How do you grip a surface crowded with carboxylates when a few positive charges and nonpolar patches lie among them? That is the problem this site on the gammaproteobacterial sulfur reduction protein DsrE poses for an antibody Fv. Charged groups give up water when buried, and they need well-placed partners in return.

The target sequence: MTISNTKKDILVFAISDHAEAMRVAAGLTIFGHRVSCIFVDRHIEENAETIENAELLELCEIEPLSILDDANMQQIDQVQFRAELDKSNHILTI

The starting antibody: VH: EVQLQESGPSLVKPSQTLSLTCSVTGDSASNLKLSWIRKFPGNKLEYMGYISQYGSSHYHPSLKSRISITRDTSKNQHYLQLSSVTTEDTATYYCANMPKDYWGEGTLVTVSA VL: DIVLTQSPATLSVTPGDSVSLSCRASQSVDSRLHWYQQKSHESPRLLIKYASSLQSGIPSRFSGSGSGTDFTLSINSVETEDFGMYFCQQSQTVLKTFGGGTKLEIK

Folding the sequences together gives this model.
Amino acid sequence: MTISNTKKDILVFAISDHAEAMRVAAGLTIFGHRVSCIFVDRHIEENAETIENAELLELCEIEPLSILDDANMQQIDQVQFRAELDKSNHILTI
Amino acid sequence: EVQLQESGPSLVKPSQTLSLTCSVTGDSASNLKLSWIRKFPGNKLEYMGYISQYGSSHYHPSLKSRISITRDTSKNQHYLQLSSVTTEDTATYYCANMPKDYWGEGTLVTVSA
Amino acid sequence: DIVLTQSPATLSVTPGDSVSLSCRASQSVDSRLHWYQQKSHESPRLLIKYASSLQSGIPSRFSGSGSGTDFTLSINSVETEDFGMYFCQQSQTVLKTFGGGTKLEIK
Repeated sequence: MTISNTKKDILVFAISDHAEAMRVAAGLTIFGHRVSCIFVDRHIEENAETIENAELLELCEIEPLSILDDANMQQIDQVQFRAELDKSNHILTI
Repeated sequence: EVQLQESGPSLVKPSQTLSLTCSVTGDSASNLKLSWIRKFPGNKLEYMGYISQYGSSHYHPSLKSRISITRDTSKNQHYLQLSSVTTEDTATYYCANMPKDYWGEGTLVTVSA
Repeated sequence: DIVLTQSPATLSVTPGDSVSLSCRASQSVDSRLHWYQQKSHESPRLLIKYASSLQSGIPSRFSGSGSGTDFTLSINSVETEDFGMYFCQQSQTVLKTFGGGTKLEIK
């Protein structure tokens, strides 16, 4: 089976299911893509699943970003948000 | 608002372990993501590593065999240990929360026989 | 490892001069390049985040530009409090790196 060799820039918006958003972002990176993950609606939920998946993000070299003011995520403004959108080939909302 | 303060010995002998504490106080001080950065004589900065809000530690490859970053969540304290030091480890050591640009005042550690 | 090369190593200027500091990355960091100032006996202070976003409380005489591998910090009309070290820093990777620094000093 031939899987695409084309590396993509993928933006994952974490909105409703933080654990799933993080798992998907890590999986896409393992698959060879360059992935950004932006938390949009609230601070990262803290439960066993999100903690495990946050560790996966770190192993995949994914820095979590947020529009929210959070000491544990890099805050982005509208200019930076637009830049993340503009560089992305694909956007996933989870 | 958060305040960071480094503490520990200012003089360490070669081959010993350098041990520093970063005390975190203020509102929202719990489980803070925290980085350690050092400034060498000659004004060069080196990012040493960090501990995540979940307690997972990540180290710069050049230090990986000698460094440990840990925390005690009940005390809101973070710890840096650097083993087998040489005079080349002489530097001012900072703890920082980089997302909010919170930095400690730094502490000079001199490695000398 | 992403290496950041800053030039020049030292800039000697008179207050009122305008200057530009360069930072070149060994590979693309997109817009994830930040600028810090560090004065003698002080902790680093963030000036510009994401190449061009001025941090709150930083004077508007500071500005940043660039993307990919080439970045510039500009200071329009240097003031006496601006002398010190300037570092670029990348956040494309979770383990950050700093540039070698540019010293801005009085002529």

Every structure here, and every verdict on whether binding rises, falls or holds, is computed rather than measured. Numbering runs sequentially along each chain instead of following an antibody scheme. Antibody residues are marked heavy or light, and unmarked residues belong to the target. Each step alters the working design, the best so far, which is initially the starting antibody.

## Step 1: Light 92

Does light Q92H compromise recognition of the target? Yes, predicted recognition suffers. This CDR-L3 glutamine only grazes R34 and E61, and histidine keeps no steady contact. Such faint contacts do little to explain the decline. Glutamine stays.

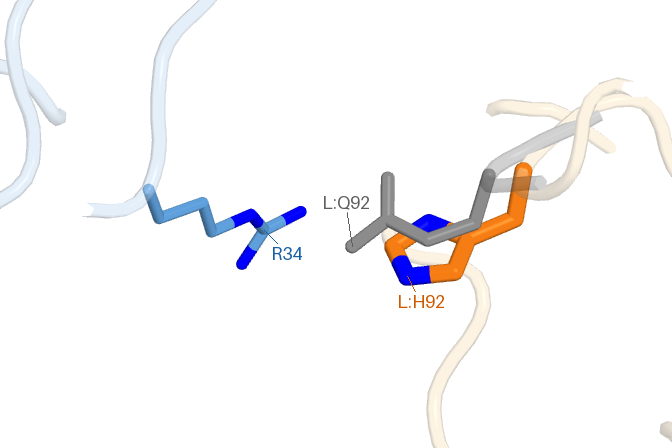
Light Q92H is shown with R34, with the old side chain gray, the new one orange and the target blue. Dashes in these pictures mark polar contacts in a single prediction; the text follows the consensus of the predictions, so the two can differ.

## Step 2: Heavy 31, 52 and 54

Is binding stronger or weaker with heavy N31S + S52Q + Y54G? Much weaker, by prediction. In CDR-H2, heavy Y54 lies against E46, I51 and A54, whereas glycine merely brushes I51. Heavy Q52 engages E55 and E58, heavy Q53 gains a hydrogen bond to E46, and heavy 31 in CDR-H1 remains at the fringe of N72. Losing the ring may outweigh the gains, though the substitutions are not separated here. None is kept.

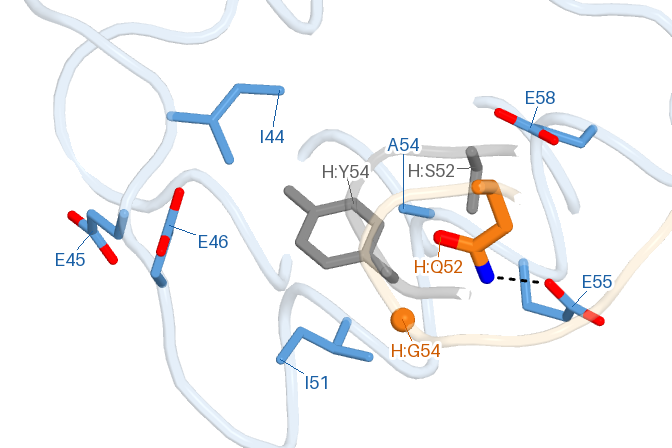
Heavy Y54G + S52Q appear with E46, I51, A54, E55 and E58.

## Step 3: Heavy 97

Does heavy N97R improve on the working design? No, modelled binding declines. Either side chain at this CDR-H3 position hydrogen-bonds to the A71 backbone. With arginine, heavy P99 shifts from A71 to Q74, and heavy S52 gains a hydrogen bond to E55. The extra bulk may disturb how the loop sits, and asparagine is retained.

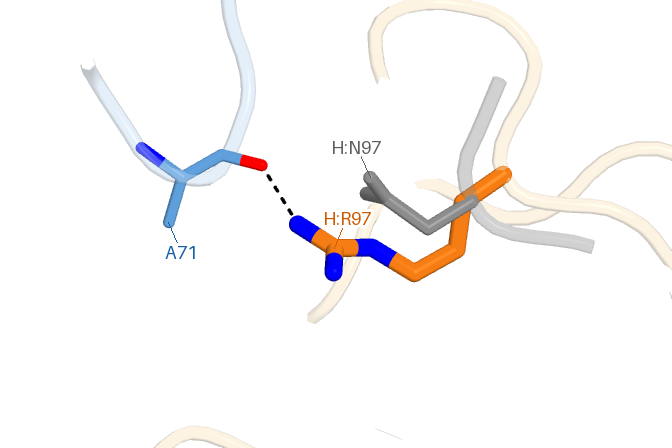
Heavy N97R is drawn beside A71.

## Step 4: Light 32

Is recognition compromised by light R32E? Yes, severely, in the prediction. In CDR-L1, light R32 hydrogen-bonds to S36 and forms a salt bridge with E84, despite the nearby positive K87. The variant cannot be placed reliably on the target, so repulsion between the new glutamate and E84 is only a plausible cause. Arginine stays.

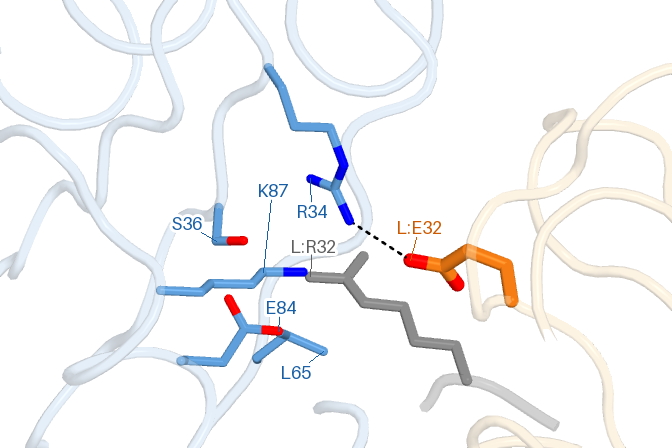
Light R32E is shown with R34, S36, L65, E84 and K87.

## Step 5: Light 96

Which word fits binding after light K96R, stronger or weaker? Weaker, as computed. This CDR-L3 position keeps its salt bridge to E63 and adds a hydrogen bond to Q74, while heavy K100 comes against D70. The contacts do not explain the loss, a reminder that added contacts need not mean a better design. Lysine remains.

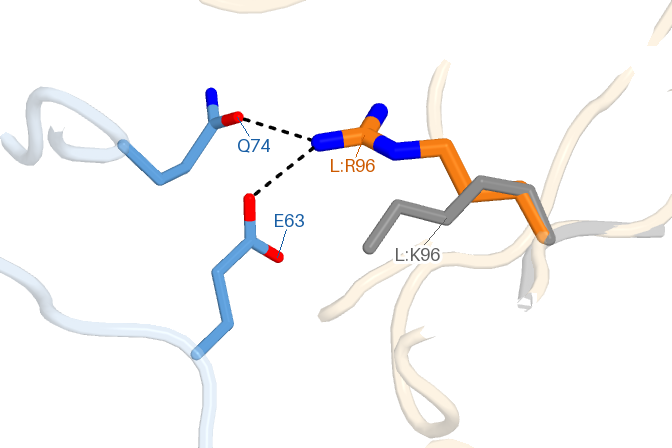
Light K96R appears with E63 and Q74.

## Step 6: Heavy 50 and 99, light 30

Does heavy Y50N + heavy P99E + light D30Y improve binding? No, predicted binding falls sharply. Heavy 50 in CDR-H2 loses its contact with E58. In CDR-H3, a proline resting on A71 and M73 becomes a glutamate that touches M73 and Q74 but approaches the negative E63. Light 30 in CDR-L1 trades salt bridges with R34 and K87 for a hydrogen bond and packing, respectively.

Elsewhere, light Y50 leaves Q74, and light V94 loses its backbone hydrogen bond to E61. Poorer charge matching probably contributes, but no single substitution can be blamed. The set is discarded.

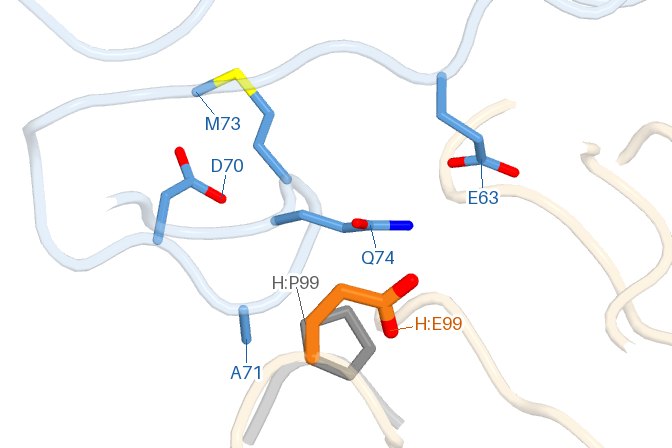
Heavy P99E is drawn among E63, A71, M73 and Q74.

## Step 7: Heavy 31 and 50, light 53

Does heavy N31R + heavy Y50D + light S53R harm recognition? Yes, the computed loss is large. Beforehand, heavy N31 skims N72, heavy Y50 rests on E58, and light S53 in CDR-L2 hydrogen-bonds to D77 and Q80. The variant yields no trustworthy arrangement. Aspartate might repel E58, or arginine might crowd the serine's niche. The working design is unchanged.

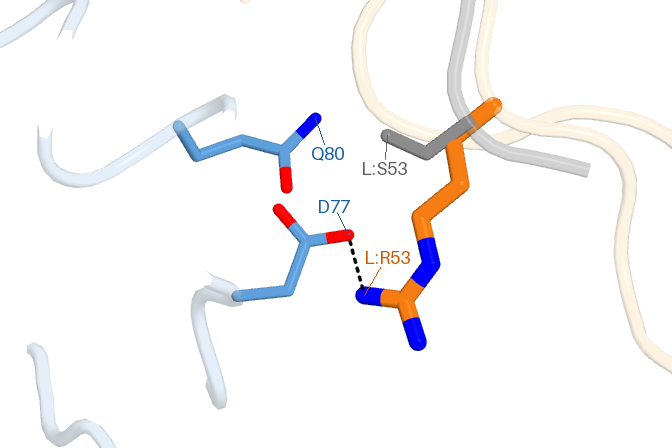
Light S53R is shown with D77 and Q80.

## Step 8: Heavy 54

Does heavy Y54M make binding stronger or weaker? Weaker, according to the model. Methionine keeps the contact with I51 but gives up E46 and A54. Together with the glycine variant, this suggests that the patch favors a broad ring over a slimmer or absent side chain. Tyrosine is kept.

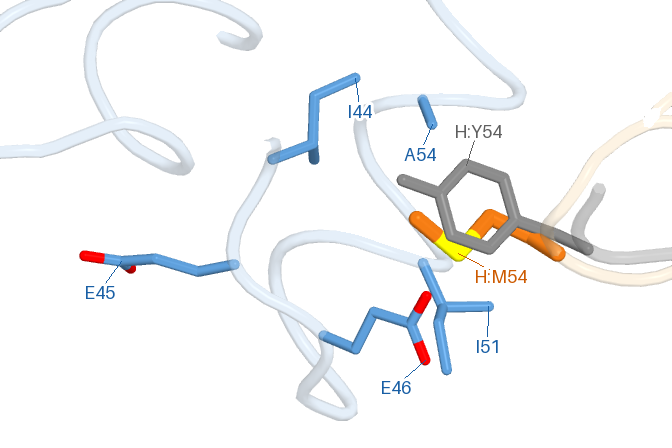
Heavy Y54M appears with E46, I51 and A54.

## Step 9: Heavy 53 and 97, light 53

Compared with the working design, does heavy Q53I + heavy N97R + light S53Y bind better? No, it is expected to bind far worse. The replaced residues all make hydrogen bonds: heavy Q53 in CDR-H2 to N72, heavy N97 to the A71 backbone, and light S53 to D77 and Q80. The new complex is too uncertain to read. Heavy N97R is unfavorable alone, but the share of the others is unknown. All are dropped.

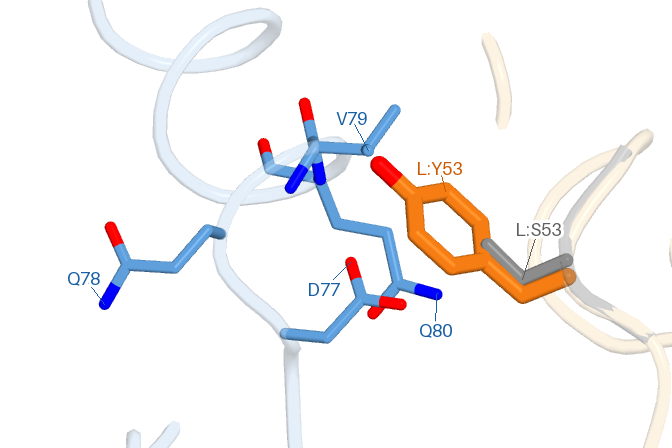
Light S53Y, overlaid on the working design's pose, is shown with D77, Q78, V79 and Q80.

## Step 10: Light 32 again

Does light R32K compromise recognition? Yes, modelled recognition is poorer. Lysine remains near the positive K87 but loses the hydrogen bond to S36 and the salt bridge to E84, while heavy K100 picks up contact with D70. Positive charge alone seems insufficient, so arginine's reach and forked hydrogen-bonding tip probably matter. Arginine again stays.

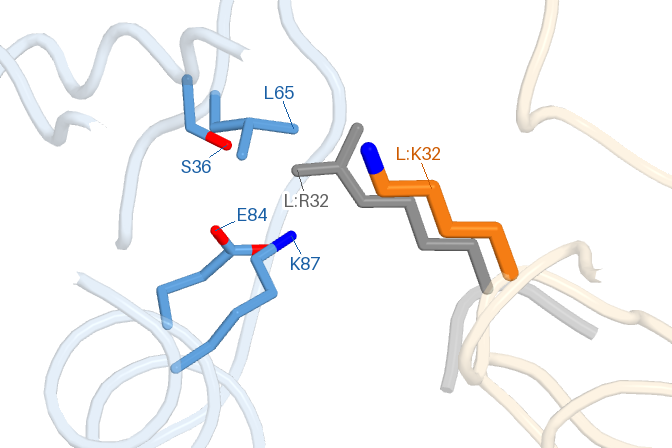
Light R32K is drawn with S36, L65, E84 and K87.

## Step 11: Light 50, 93 and 96

Stronger or weaker: how does light Y50N + T93R + K96Y bind? The prediction is weaker. In CDR-L2, light 50 exchanges packing against Q74, I76 and Q80 for hydrogen bonds to Q80 and the Q75 backbone. In CDR-L3, light 93 still hardly reaches E61, and light Y96 meets E63 with a hydrogen bond and packing instead of a salt bridge.

Heavy K100 and light R32 gain packing, but heavy P99 leaves M73, light D30 loses its bridge to R34, and light V94 loses its backbone bond to E61. The missing ion pairs may matter, though the causes are entangled. Nothing is carried forward.

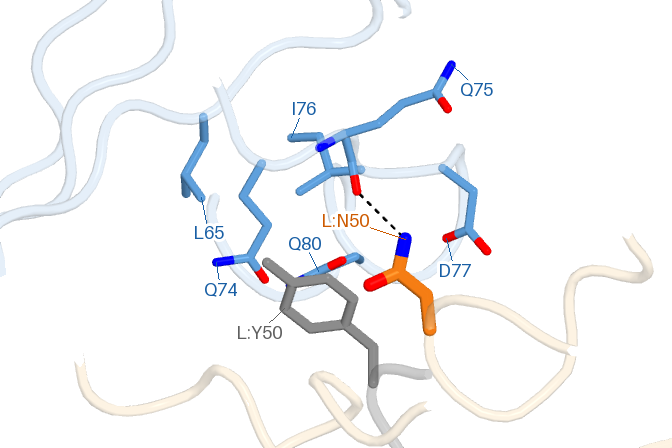
Light Y50N appears with Q74, Q75, I76 and Q80.

## Step 12: Heavy 58, light 50 and 96

Is binding improved by heavy H58A + light Y50N + light K96N? No, computed binding drops steeply. The substitutions remove a CDR-H2 histidine bonded to E58, the ring against Q74, I76 and Q80, and the charge paired with E63. No dependable placement emerges, perhaps because separate parts of the interface lose support together. The starting antibody remains the working design.

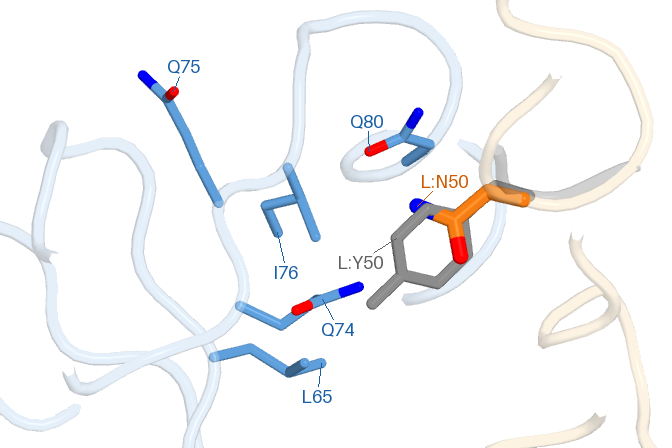
Light Y50N, superimposed on the working design's pose, is shown with L65, Q74, I76 and Q80.

## Step 13: Light 50 alone

Does light Y50L compromise recognition? No, predicted recognition improves. Leucine covers Q74, I76 and Q80, as tyrosine does. Meanwhile light R32 gives up its E84 salt bridge, hydrogen-bonds to the E63 backbone and settles against L65. The patch around I76 may prefer a wholly nonpolar partner, although the arginine's rearrangement could also contribute. Light Y50L enters the working design.

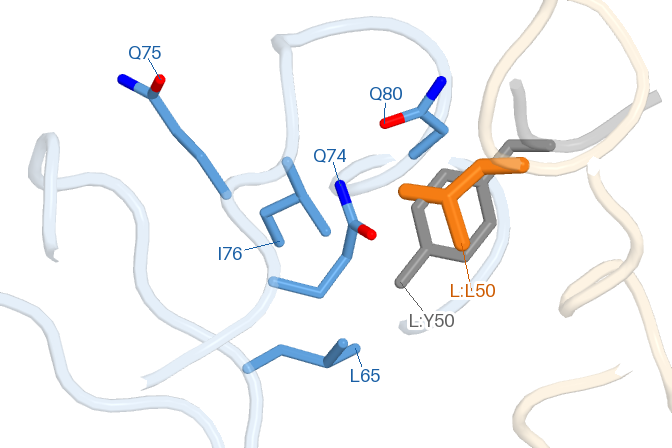
Light Y50L is drawn with L65, Q74, I76 and Q80.

## Step 14: Heavy 58 alone

Is binding stronger or weaker with heavy H58R? Stronger, by prediction. Histidine touches and hydrogen-bonds to E58. Arginine bonds to the E58 backbone and forms a salt bridge with E61, while heavy S56 gains a hydrogen bond to E58. A long, positive side chain appears to suit this acidic stretch. Heavy H58R joins light Y50L in the working design.

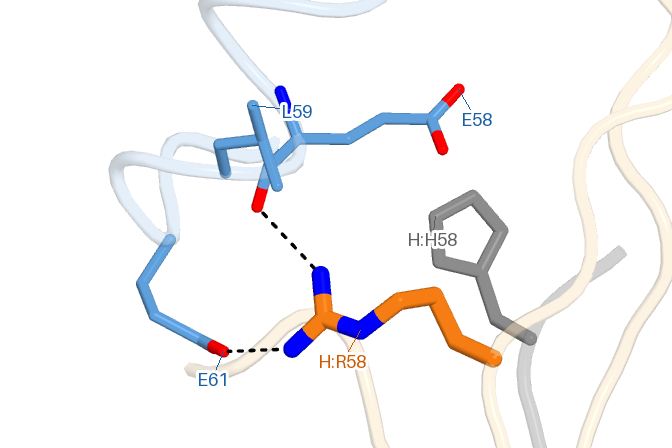
Heavy H58R appears with E58, L59 and E61.

## Step 15: Heavy 99, light 50 and 92

Does heavy P99Y + light L50F + light Q92E improve on the working design? Yes, modelled binding improves. Where proline meets only A71 and M73, heavy Y99 spreads across E63 and the loop from A71 to Q74, and hydrogen-bonds to E63. Unlike the earlier glutamate, it offers that carboxylate a neutral donor. Light F50 keeps leucine's contacts, and light E92 turns a glancing contact with R34 into a salt bridge.

Light R32 returns from E63 and L65 to S36 and E84, now close to the positive R34, and heavy S56 loses its bond to E58. The broader packing and new ion pair are plausible contributors, but neither is tested alone. The whole set is kept.

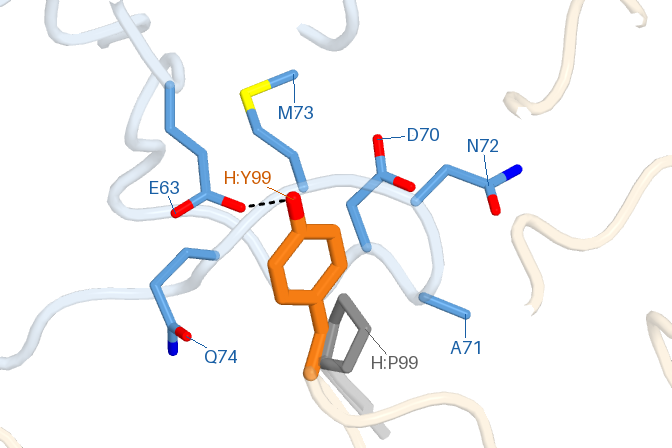
Heavy P99Y is shown with E63, A71, N72, M73 and Q74.

## What the target asks of a binder

The best design overall carries heavy H58R + heavy P99Y + light Y50F + light Q92E. It is predicted to bind far better than the starting antibody, and its interface is modelled with confidence.

Its sequence: VH: EVQLQESGPSLVKPSQTLSLTCSVTGDSASNLKLSWIRKFPGNKLEYMGYISQYGSSRYHPSLKSRISITRDTSKNQHYLQLSSVTTEDTATYYCANMYKDYWGEGTLVTVSA VL: DIVLTQSPATLSVTPGDSVSLSCRASQSVDSRLHWYQQKSHESPRLLIKFASSLQSGIPSRFSGSGSGTDFTLSINSVETEDFGMYFCQQSETVLKTFGGGTKLEIK

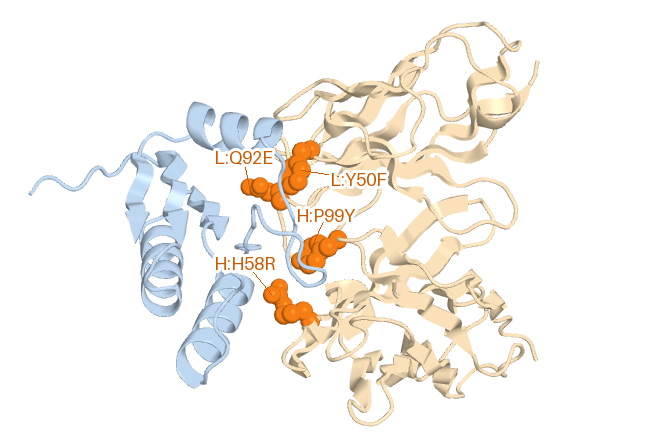
The whole final complex shows the target in pale blue, the antibody in pale orange and the substituted side chains as orange spheres.

The predictions favor matching charge locally. Positive side chains face the acids: heavy R58 at E61, heavy K33 and light K96 at E63, heavy K100 at D69, and light R32 at E84. Acidic side chains face the basic patch, with light D30 at R34 and K87 and light E92 at R34. Shape matters too, since arginine is preferred at light 32 and lysine at light 96.

For packing, they favor a broad ring at heavy 54 and a nonpolar side chain at light 50. Tyrosine at heavy 99, phenylalanine at light 50 and glutamate at light 92 are supported only as a group. Heavy Y50 rests against E58, while compact polar residues at heavy 97 and light 53 supply hydrogen bonds.

The predictions argue against placing acids beside the target's carboxylates, trimming the ring at heavy 54, putting arginine at heavy 97 or histidine at light 92, and removing several established contacts at once.